Scientist: The target is the EKC/KEOPS complex subunit BUD32, from sordariomyceta.

Target sequence: MKNIGSTSIIELVRRGVVLKQPITFQAKGLAEKVDRCFSVEPLILQRLGQHPRIVRYLGLEGRALLLGQASHGNLQSYLDNTPETDLRQRIIWCQQLAEAISYIHSRGVVHSDLRPRNILVHETTPGSRDLLLCDFGGSTCDELGLDGGCLRWPLLPPYIWS

Starting binder: MEEEKNEFGLSVEEDEDGDRFLVVPVKYGKNVSVVALPIGDDDDEDDDELEEEVSNAEKKFNKLLQ

Here is the predicted structure of the unmutated complex.
Amino acid sequence: MKNIGSTSIIELVRRGVVLKQPITFQAKGLAEKVDRCFSVEPLILQRLGQHPRIVRYLGLEGRALLLGQASHGNLQSYLDNTPETDLRQRIIWCQQLAEAISYIHSRGVVHSDLRPRNILVHETTPGSRDLLLCDFGGSTCDELGLDGGCLRWPLLPPYIWS
Amino acid sequence: MEEEKNEFGLSVEEDEDGDRFLVVPVKYGKNVSVVALPIGDDDDEDDDELEEEVSNAEKKFNKLLQ
């Protein structure tokens, strides 16, 4: 089954590998947004390289991205379906996110859209639930002149930002 | 003049609907990123224990990730 995001469609193409494809919009503004995101994301992922807390970048197929599959989908859906996840696990996840964010900052990258929908849950070892950052289409890297034009939707209350 | 280093926080915040979140600000130089994870509704009268546990975790974050 296909997963449809705001700019992309995610399809499983073989075991452990998904294809992230751009959505074709007729509206010029949306099409330009998609083109910008898909031009930026592979360059950001190449800048980041392989890291345990970052979605695995496997290459390009045309304009589409080949990515490693996360076994349990995005964190928002995971939590919606597993509300009994205890506090200790959630604190461990906060540490993993701090590690991931620290790493991308050390590479000069700012994700700019960090929320549970852009975080993946993966069974790295049997029984584990570990976090990966994904969806770098809106990210920035000033050293490389990259800016995905992050549209920080007000999905979080403004006071969390202060 | 401050040195550039990772600065980490961990706190419990509550939105206007009463839902609580673990909020993780990460600062490196001028760049700040923030992510929030929801906490389940299974809170109780032990808020002081929650805050202490979170504060202890924050201190560990800063030691381990420097």

Colleague: Every structure and binding effect we discuss is computed, not measured.

Scientist: The first round changes the binder's asparagine 31 to aspartate, phenylalanine 61 to leucine and leucine 65 to methionine. Asn31 touches target Val110, Phe61 target Cys94 and Gln95, and Leu65 target Ala98 and Glu99. Would that mature affinity?

Colleague: No, predicted affinity erodes, so the starting design remains the running best. Asp31 only grazes Val110, Leu61 trades Cys94 for Ala98, and Met65 keeps the same partners. Hydrogen bonds to target His105 also rearrange. No single mutation can be blamed.

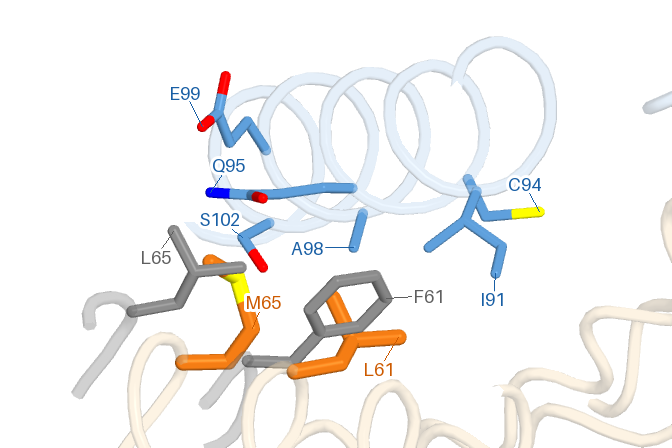
Phenylalanine 61 to leucine and leucine 65 to methionine near target Cys94, Gln95, Ala98 and Glu99, with old side chains gray, new ones orange and target residues blue. Throughout, dashed lines are the polar contacts of just the one model drawn; the text follows the consensus of the predictions, so the two can differ.

Scientist: What would you expect from asparagine 6 to lysine, valine 26 to glutamate and glutamate 53 to glycine? Asn6 hydrogen-bonds to target Ser102, Val26 rests on target Ala98, Ile101 and His105, and Glu53 on target Ile91.

Colleague: Expect much weaker binding, with no reliable pose predicted. Burying a charge at 26 or loosening the binder's helix with glycine could each contribute.

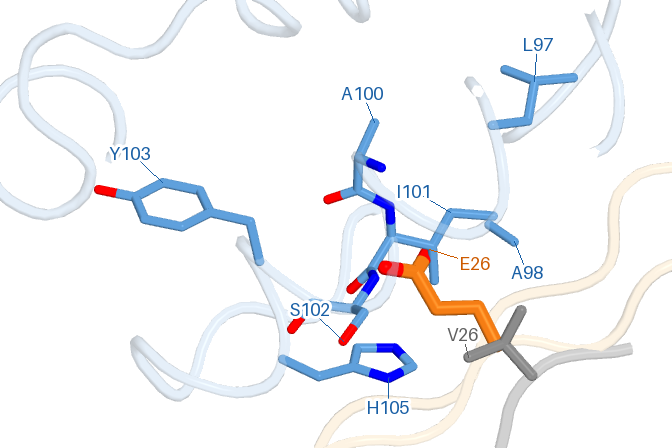
Valine 26 to glutamate, overlaid on the earlier pose, near target Ala98, Ile101 and His105.

Scientist: Is asparagine 6 to glutamine worth pursuing, given that loop residue's bond to target Ser102?

Colleague: Not for binding, which is predicted to be about unchanged. Gln6 bonds to the backbone of Ser102, so the longer amide seems to do a similar job.

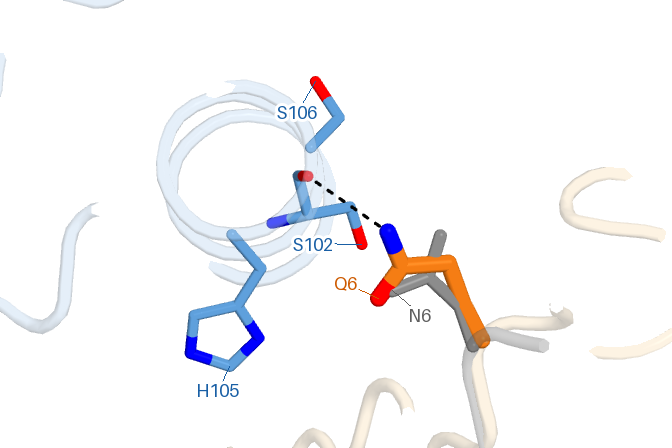
Asparagine 6 to glutamine beside target Ser102, His105 and Ser106.

Scientist: Is binding lower or higher after valine 34 to tryptophan? This strand residue only brushes target Leu114, Ile160 and Trp161.

Colleague: Neither; the prediction is essentially the same. Trp34 reaches target Leu156, but that contact apparently adds little.

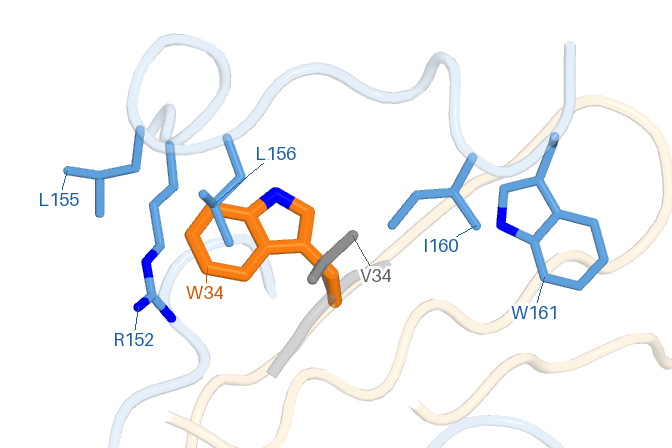
Valine 34 to tryptophan near target Leu156, Ile160 and Trp161.

Scientist: Would glutamate 16 to lysine, tyrosine 28 to methionine and alanine 36 to leucine mature affinity? Glu16 has no stable partner, Tyr28 lies against target His105, and Ala36 grazes target Pro116.

Colleague: No, predicted affinity falls sharply, and the binder has no dependable placement. Losing the ring against His105 or crowding position 36 might explain it, but the effects can't be separated.

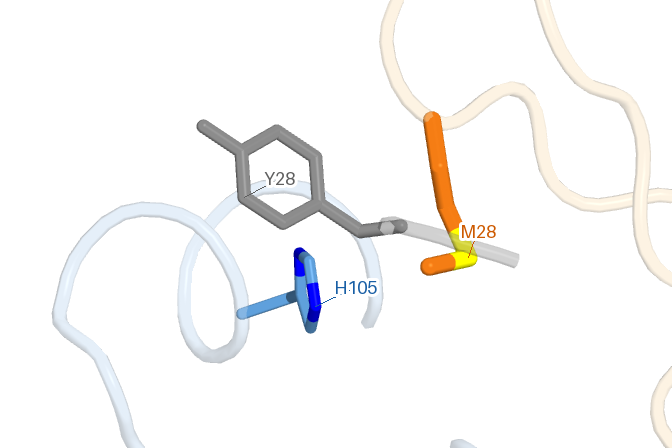
Tyrosine 28 to methionine beside target His105.

Scientist: What would you expect from phenylalanine 8 to proline with glutamate 45 to leucine? Phe8 covers target Ala98 and Ser102, while Glu45, in a loop, makes no lasting contact.

Colleague: Expect far weaker binding; the modelled pose becomes uncertain. Proline removes both an aromatic ring and a strand's backbone hydrogen-bond donor, making it the likelier, though unproven, cause.

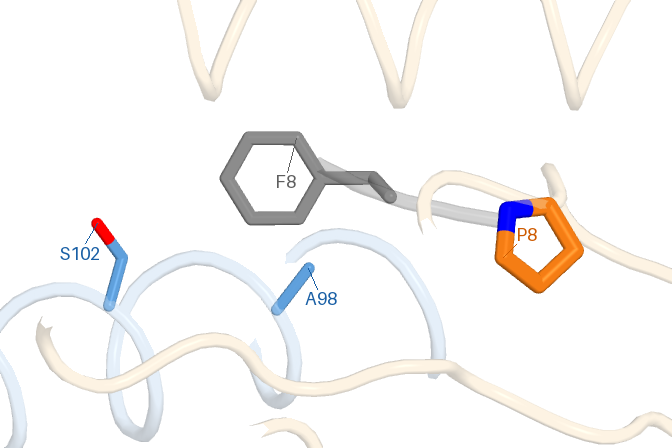
Phenylalanine 8 to proline, overlaid on the earlier pose, by target Ala98 and Ser102.

Scientist: Is valine 26 to glutamate worth pursuing alone? That's the strand residue against target Ala98, Ile101 and His105.

Colleague: No, it is predicted to bind far worse, without a trustworthy pose. This mutation is damaging by itself, probably because a carboxylate gives up water to sit on a largely nonpolar patch.

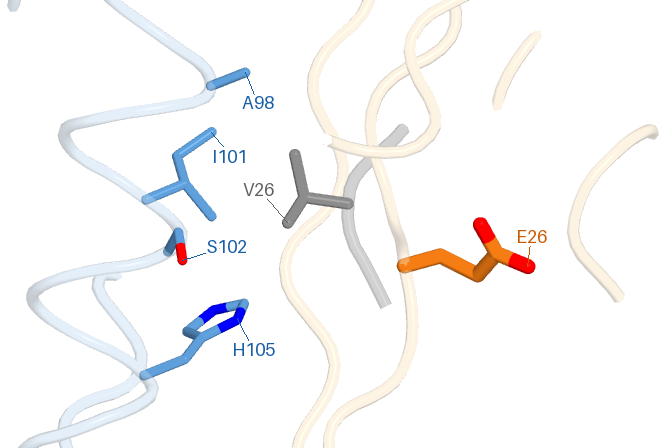
Valine 26 to glutamate near target Ala98, Ile101, Ser102 and His105.

Scientist: Is binding lower or higher after valine 26 to alanine, leucine 37 to alanine and phenylalanine 61 to tyrosine? Val26 has that same patch, Leu37 meets target Cys94 and Leu97, and Phe61 target Cys94 and Gln95.

Colleague: Much lower in the prediction, and no convincing pose emerges. The alanines plausibly hollow out the hydrophobic interface, and tyrosine's hydroxyl may fit poorly too.

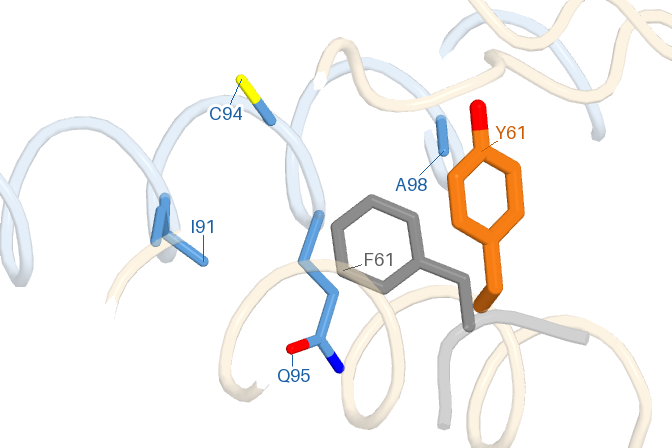
Phenylalanine 61 to tyrosine, overlaid on the earlier pose, near target Ile91, Cys94, Gln95 and Ala98.

Scientist: Would valine 35 to isoleucine mature affinity? From its strand, Val35 touches target Leu97 and Leu114.

Colleague: No, predicted affinity stays flat. Ile35 keeps both and adds target Arg115 and Ile119, so there seems to be room for another methyl group but little reward.

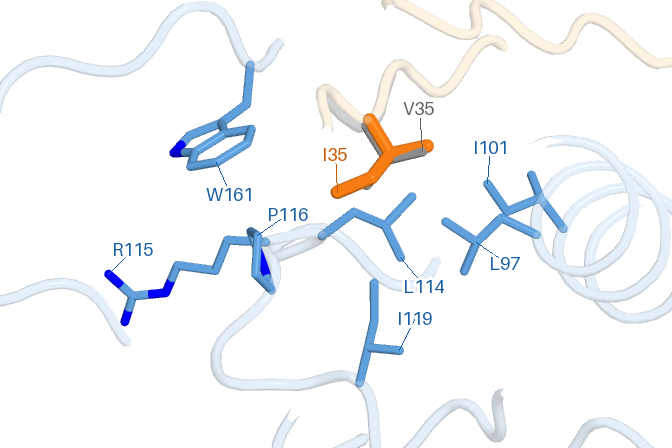
Valine 35 to isoleucine among target Leu97, Leu114, Arg115 and Ile119.

Scientist: What would you expect from phenylalanine 8 to leucine, where the ring lies over target Ala98 and Ser102?

Colleague: Expect much weaker binding, by the prediction. Leu8 keeps Ala98 but loses Ser102, and the binder's helix loses contacts with target Ile91, Cys94 and Ala98. The ring may help seat that helix, which hydrophobicity alone apparently can't do.

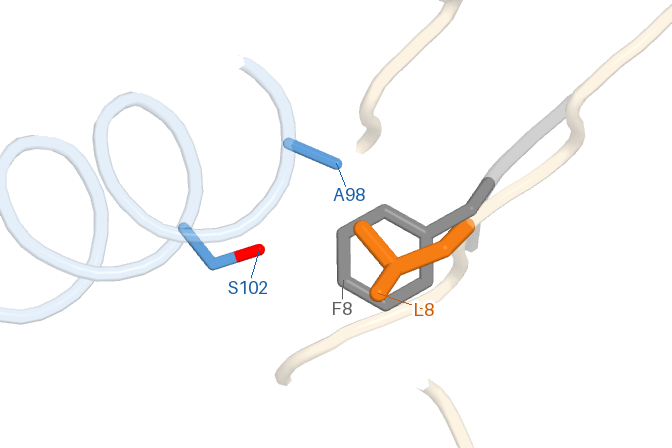
Phenylalanine 8 to leucine beside target Ala98 and Ser102.

Scientist: Is a variant with leucine 37 to isoleucine, aspartate 42 to valine and glutamate 53 to methionine worth pursuing? Leu37 touches target Cys94 and Leu97, Asp42 nothing consistently, and Glu53 target Ile91.

Colleague: Yes, it is predicted to bind better and becomes the running best. Ile37 adds target Leu75 and Trp93, Met53 adds target Leu87 and Arg88, and Val42 still has no regular partner. Broader nonpolar packing probably helps, though the credit can't be divided.

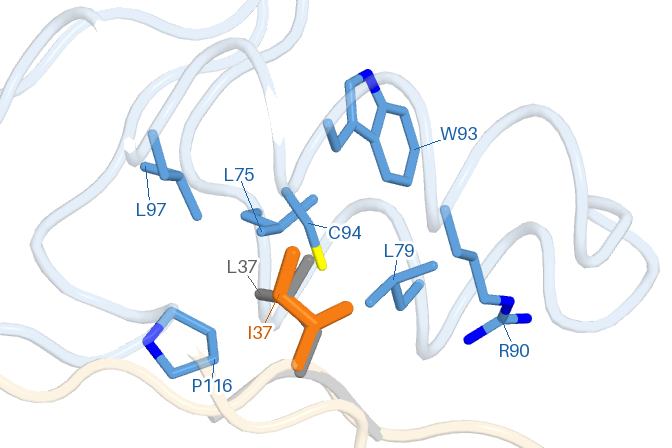
Leucine 37 to isoleucine among target Leu75, Trp93, Cys94 and Leu97.

Scientist: On that design, is binding lower or higher after glutamate 45 to tyrosine? Glu45 still has no settled contact.

Colleague: Higher, as predicted, making this the running best. Tyr45 lies against target Leu87, as binder Ile39 and Val42 now do, although some contacts elsewhere slip, including binder Ile37 with target Leu97. The ring seems to gather the loop around Leu87.

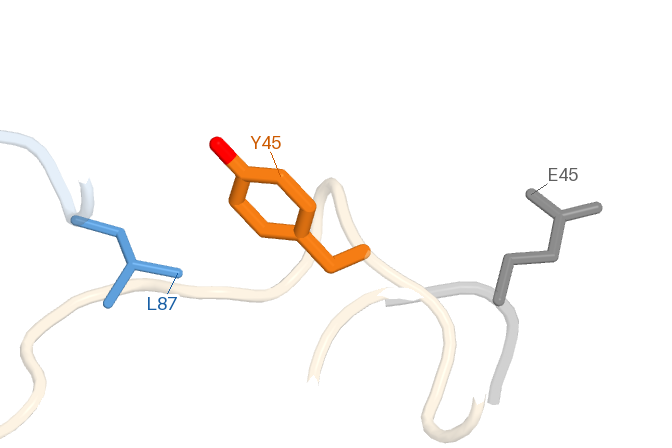
Glutamate 45 to tyrosine beside target Leu87, with the old binder overlaid on the new pose.

Scientist: Would valine 32 to glutamate, isoleucine 39 to leucine and phenylalanine 61 to methionine mature affinity? Val32 touches target Leu156, Ile39 target Leu87, and Phe61 target Cys94 and Gln95.

Colleague: No, modelled affinity erodes. Glu32 leaves Leu156, Leu39 only skims target Leu87 and Arg90, and binder Asn6 loses its bond to target Ser102. Met61 keeps its partners and adds target Ala98. The lost packing may matter, but no mutation is isolated.

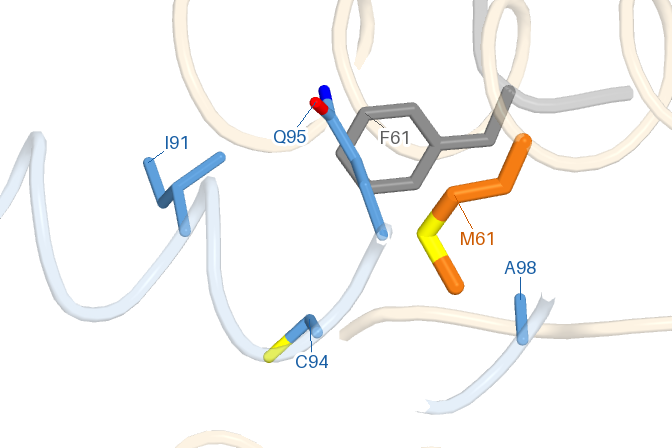
Phenylalanine 61 to methionine near target Cys94, Gln95 and Ala98.

Scientist: What would you expect from proline 25 to tyrosine, valine 26 to isoleucine and valine 34 to threonine? Pro25 meets target Trp161, Val26 target Ala98, Ile101 and His105, and Val34 grazes target Leu114 and Leu156.

Colleague: Expect roughly unchanged binding, as modelled. Tyr25 loses Trp161, Thr34 only brushes Leu114, and Asn6's hydrogen bond drops out. Ile26 keeps valine's partners, consistent with that patch suiting a branched nonpolar side chain.

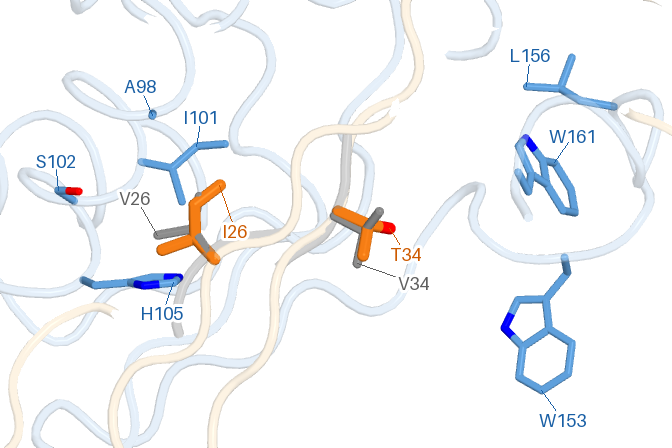
Valine 26 to isoleucine and valine 34 to threonine near target Ala98, Ile101, His105 and Leu156.

Scientist: Is glutamate 13 to glutamine worth pursuing? That strand residue leans on target Tyr159.

Colleague: Not for binding; the prediction hardly moves. Gln13 makes no persistent contact, suggesting that neither the charge nor the touch on Tyr159 matters much.

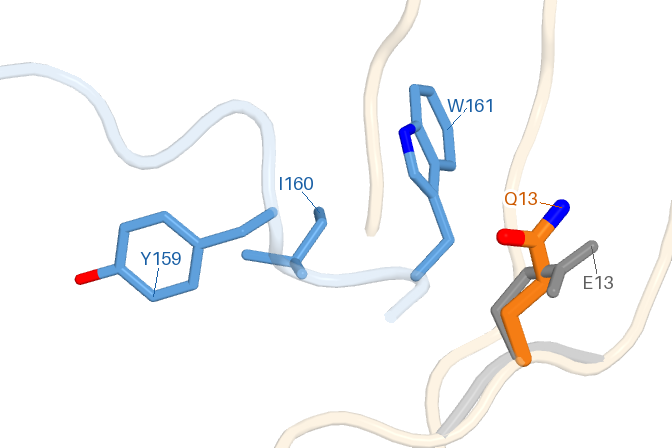
Glutamate 13 to glutamine near target Tyr159, Ile160 and Trp161.

Scientist: Is binding lower or higher after valine 34 to alanine, given Val34's faint contact with target Leu114 and Leu156?

Colleague: Neither; predicted binding is essentially the same. Ala34 still grazes Leu114, and binder Val24 picks up target Ala98. With tryptophan and threonine also tolerated, position 34 appears to contribute little.

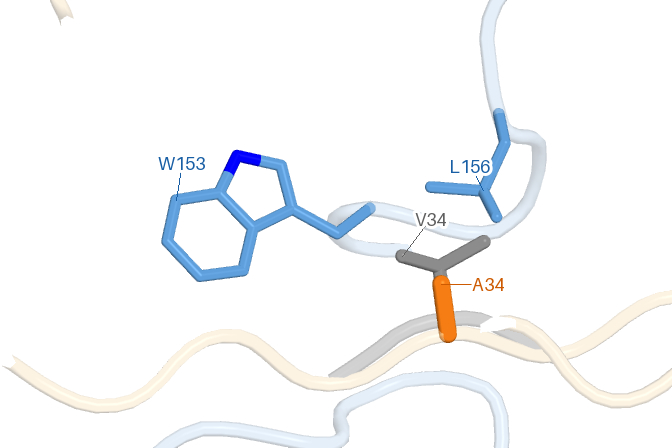
Valine 34 to alanine near target Trp153 and Leu156.

Scientist: Would asparagine 31 to leucine with leucine 50 to isoleucine mature affinity? Asn31 touches target Val110, and Leu50, in the helix, now only skims target Leu87.

Colleague: Yes, predicted affinity improves, and the pair joins the running best. Leu31 spreads across target His105, Gly108 and Val110, Ile50 remains marginal, and binder Tyr45 gains a hydrogen bond to target Asp86. Leucine's nonpolar cover is the likelier cause, though it isn't tested alone.

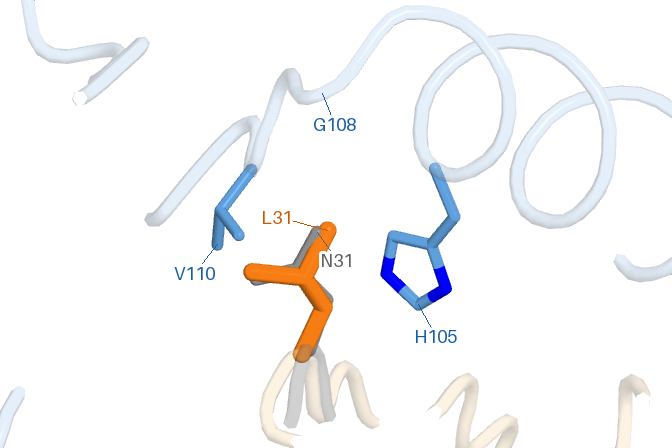
Asparagine 31 to leucine beside target His105, Gly108 and Val110.

Scientist: What would you expect from phenylalanine 21 to tryptophan with isoleucine 39 to leucine? Phe21 rests on target Trp161 and Ile39 on target Leu87.

Colleague: Expect about the same computed binding, so the running best stands. Trp21 loses its contact and Leu39 only grazes target Leu87 and Arg90. Binder Val34 reaches Trp161 and binder Ile37 target Leu75, perhaps compensating.

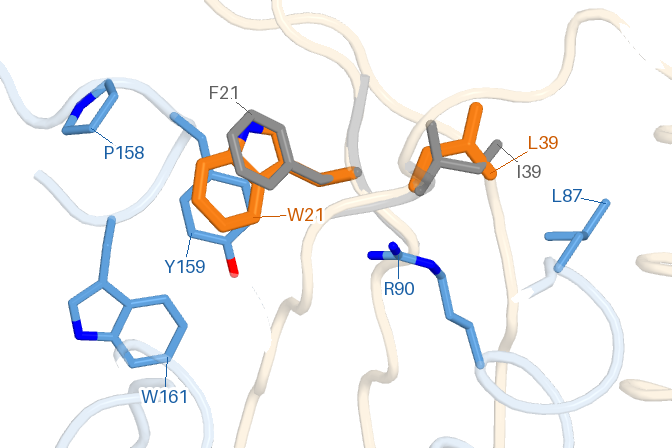
Isoleucine 39 to leucine and phenylalanine 21 to tryptophan near target Leu87, Arg90 and Trp161.

Scientist: Which design is best overall?

Colleague: The one carrying Leu31, Ile37, Val42, Tyr45, Ile50 and Met53. It is predicted to bind far better than the start, with a confidently modelled interface.

Final binder: MEEEKNEFGLSVEEDEDGDRFLVVPVKYGKLVSVVAIPIGDVDDYDDDEIEEMVSNAEKKFNKLLQ

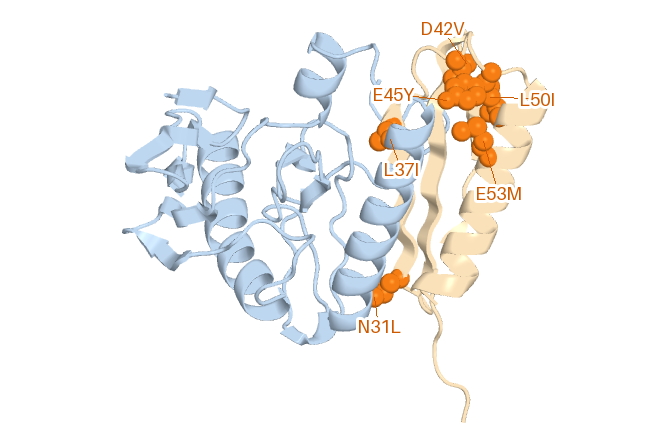
The final complex, with the target pale blue, the binder pale orange and side chains that differ from the start as orange spheres.

Scientist: So what does this target want from a binder?

Colleague: The predictions favor nonpolar cover along the target's helical face from Leu87 to His105. On the binder, that means phenylalanine at 8 over target Ala98 and Ser102, valine or isoleucine at 26 against target Ile101, and branched hydrophobic residues at 35 and 37 around target Leu114 and Cys94. Tyrosine at 45, on target Leu87, is the one gain traced to a single mutation. Leu31, Ile37 and Met53 are favored as parts of combinations.

The best design also keeps Tyr28 and Phe61, whose replacements appear only in poorer combinations. Its hydrogen bonds include Asn6 to target Ser102, Ser33 to target His105, and Pro38 to target Arg90 through a backbone group.

The predictions weigh against burying glutamate at 26, giving up the ring at 8, or trimming 26 and 37 to alanine alongside tyrosine at 61. They show little to gain from the changes tried at 13 and 34.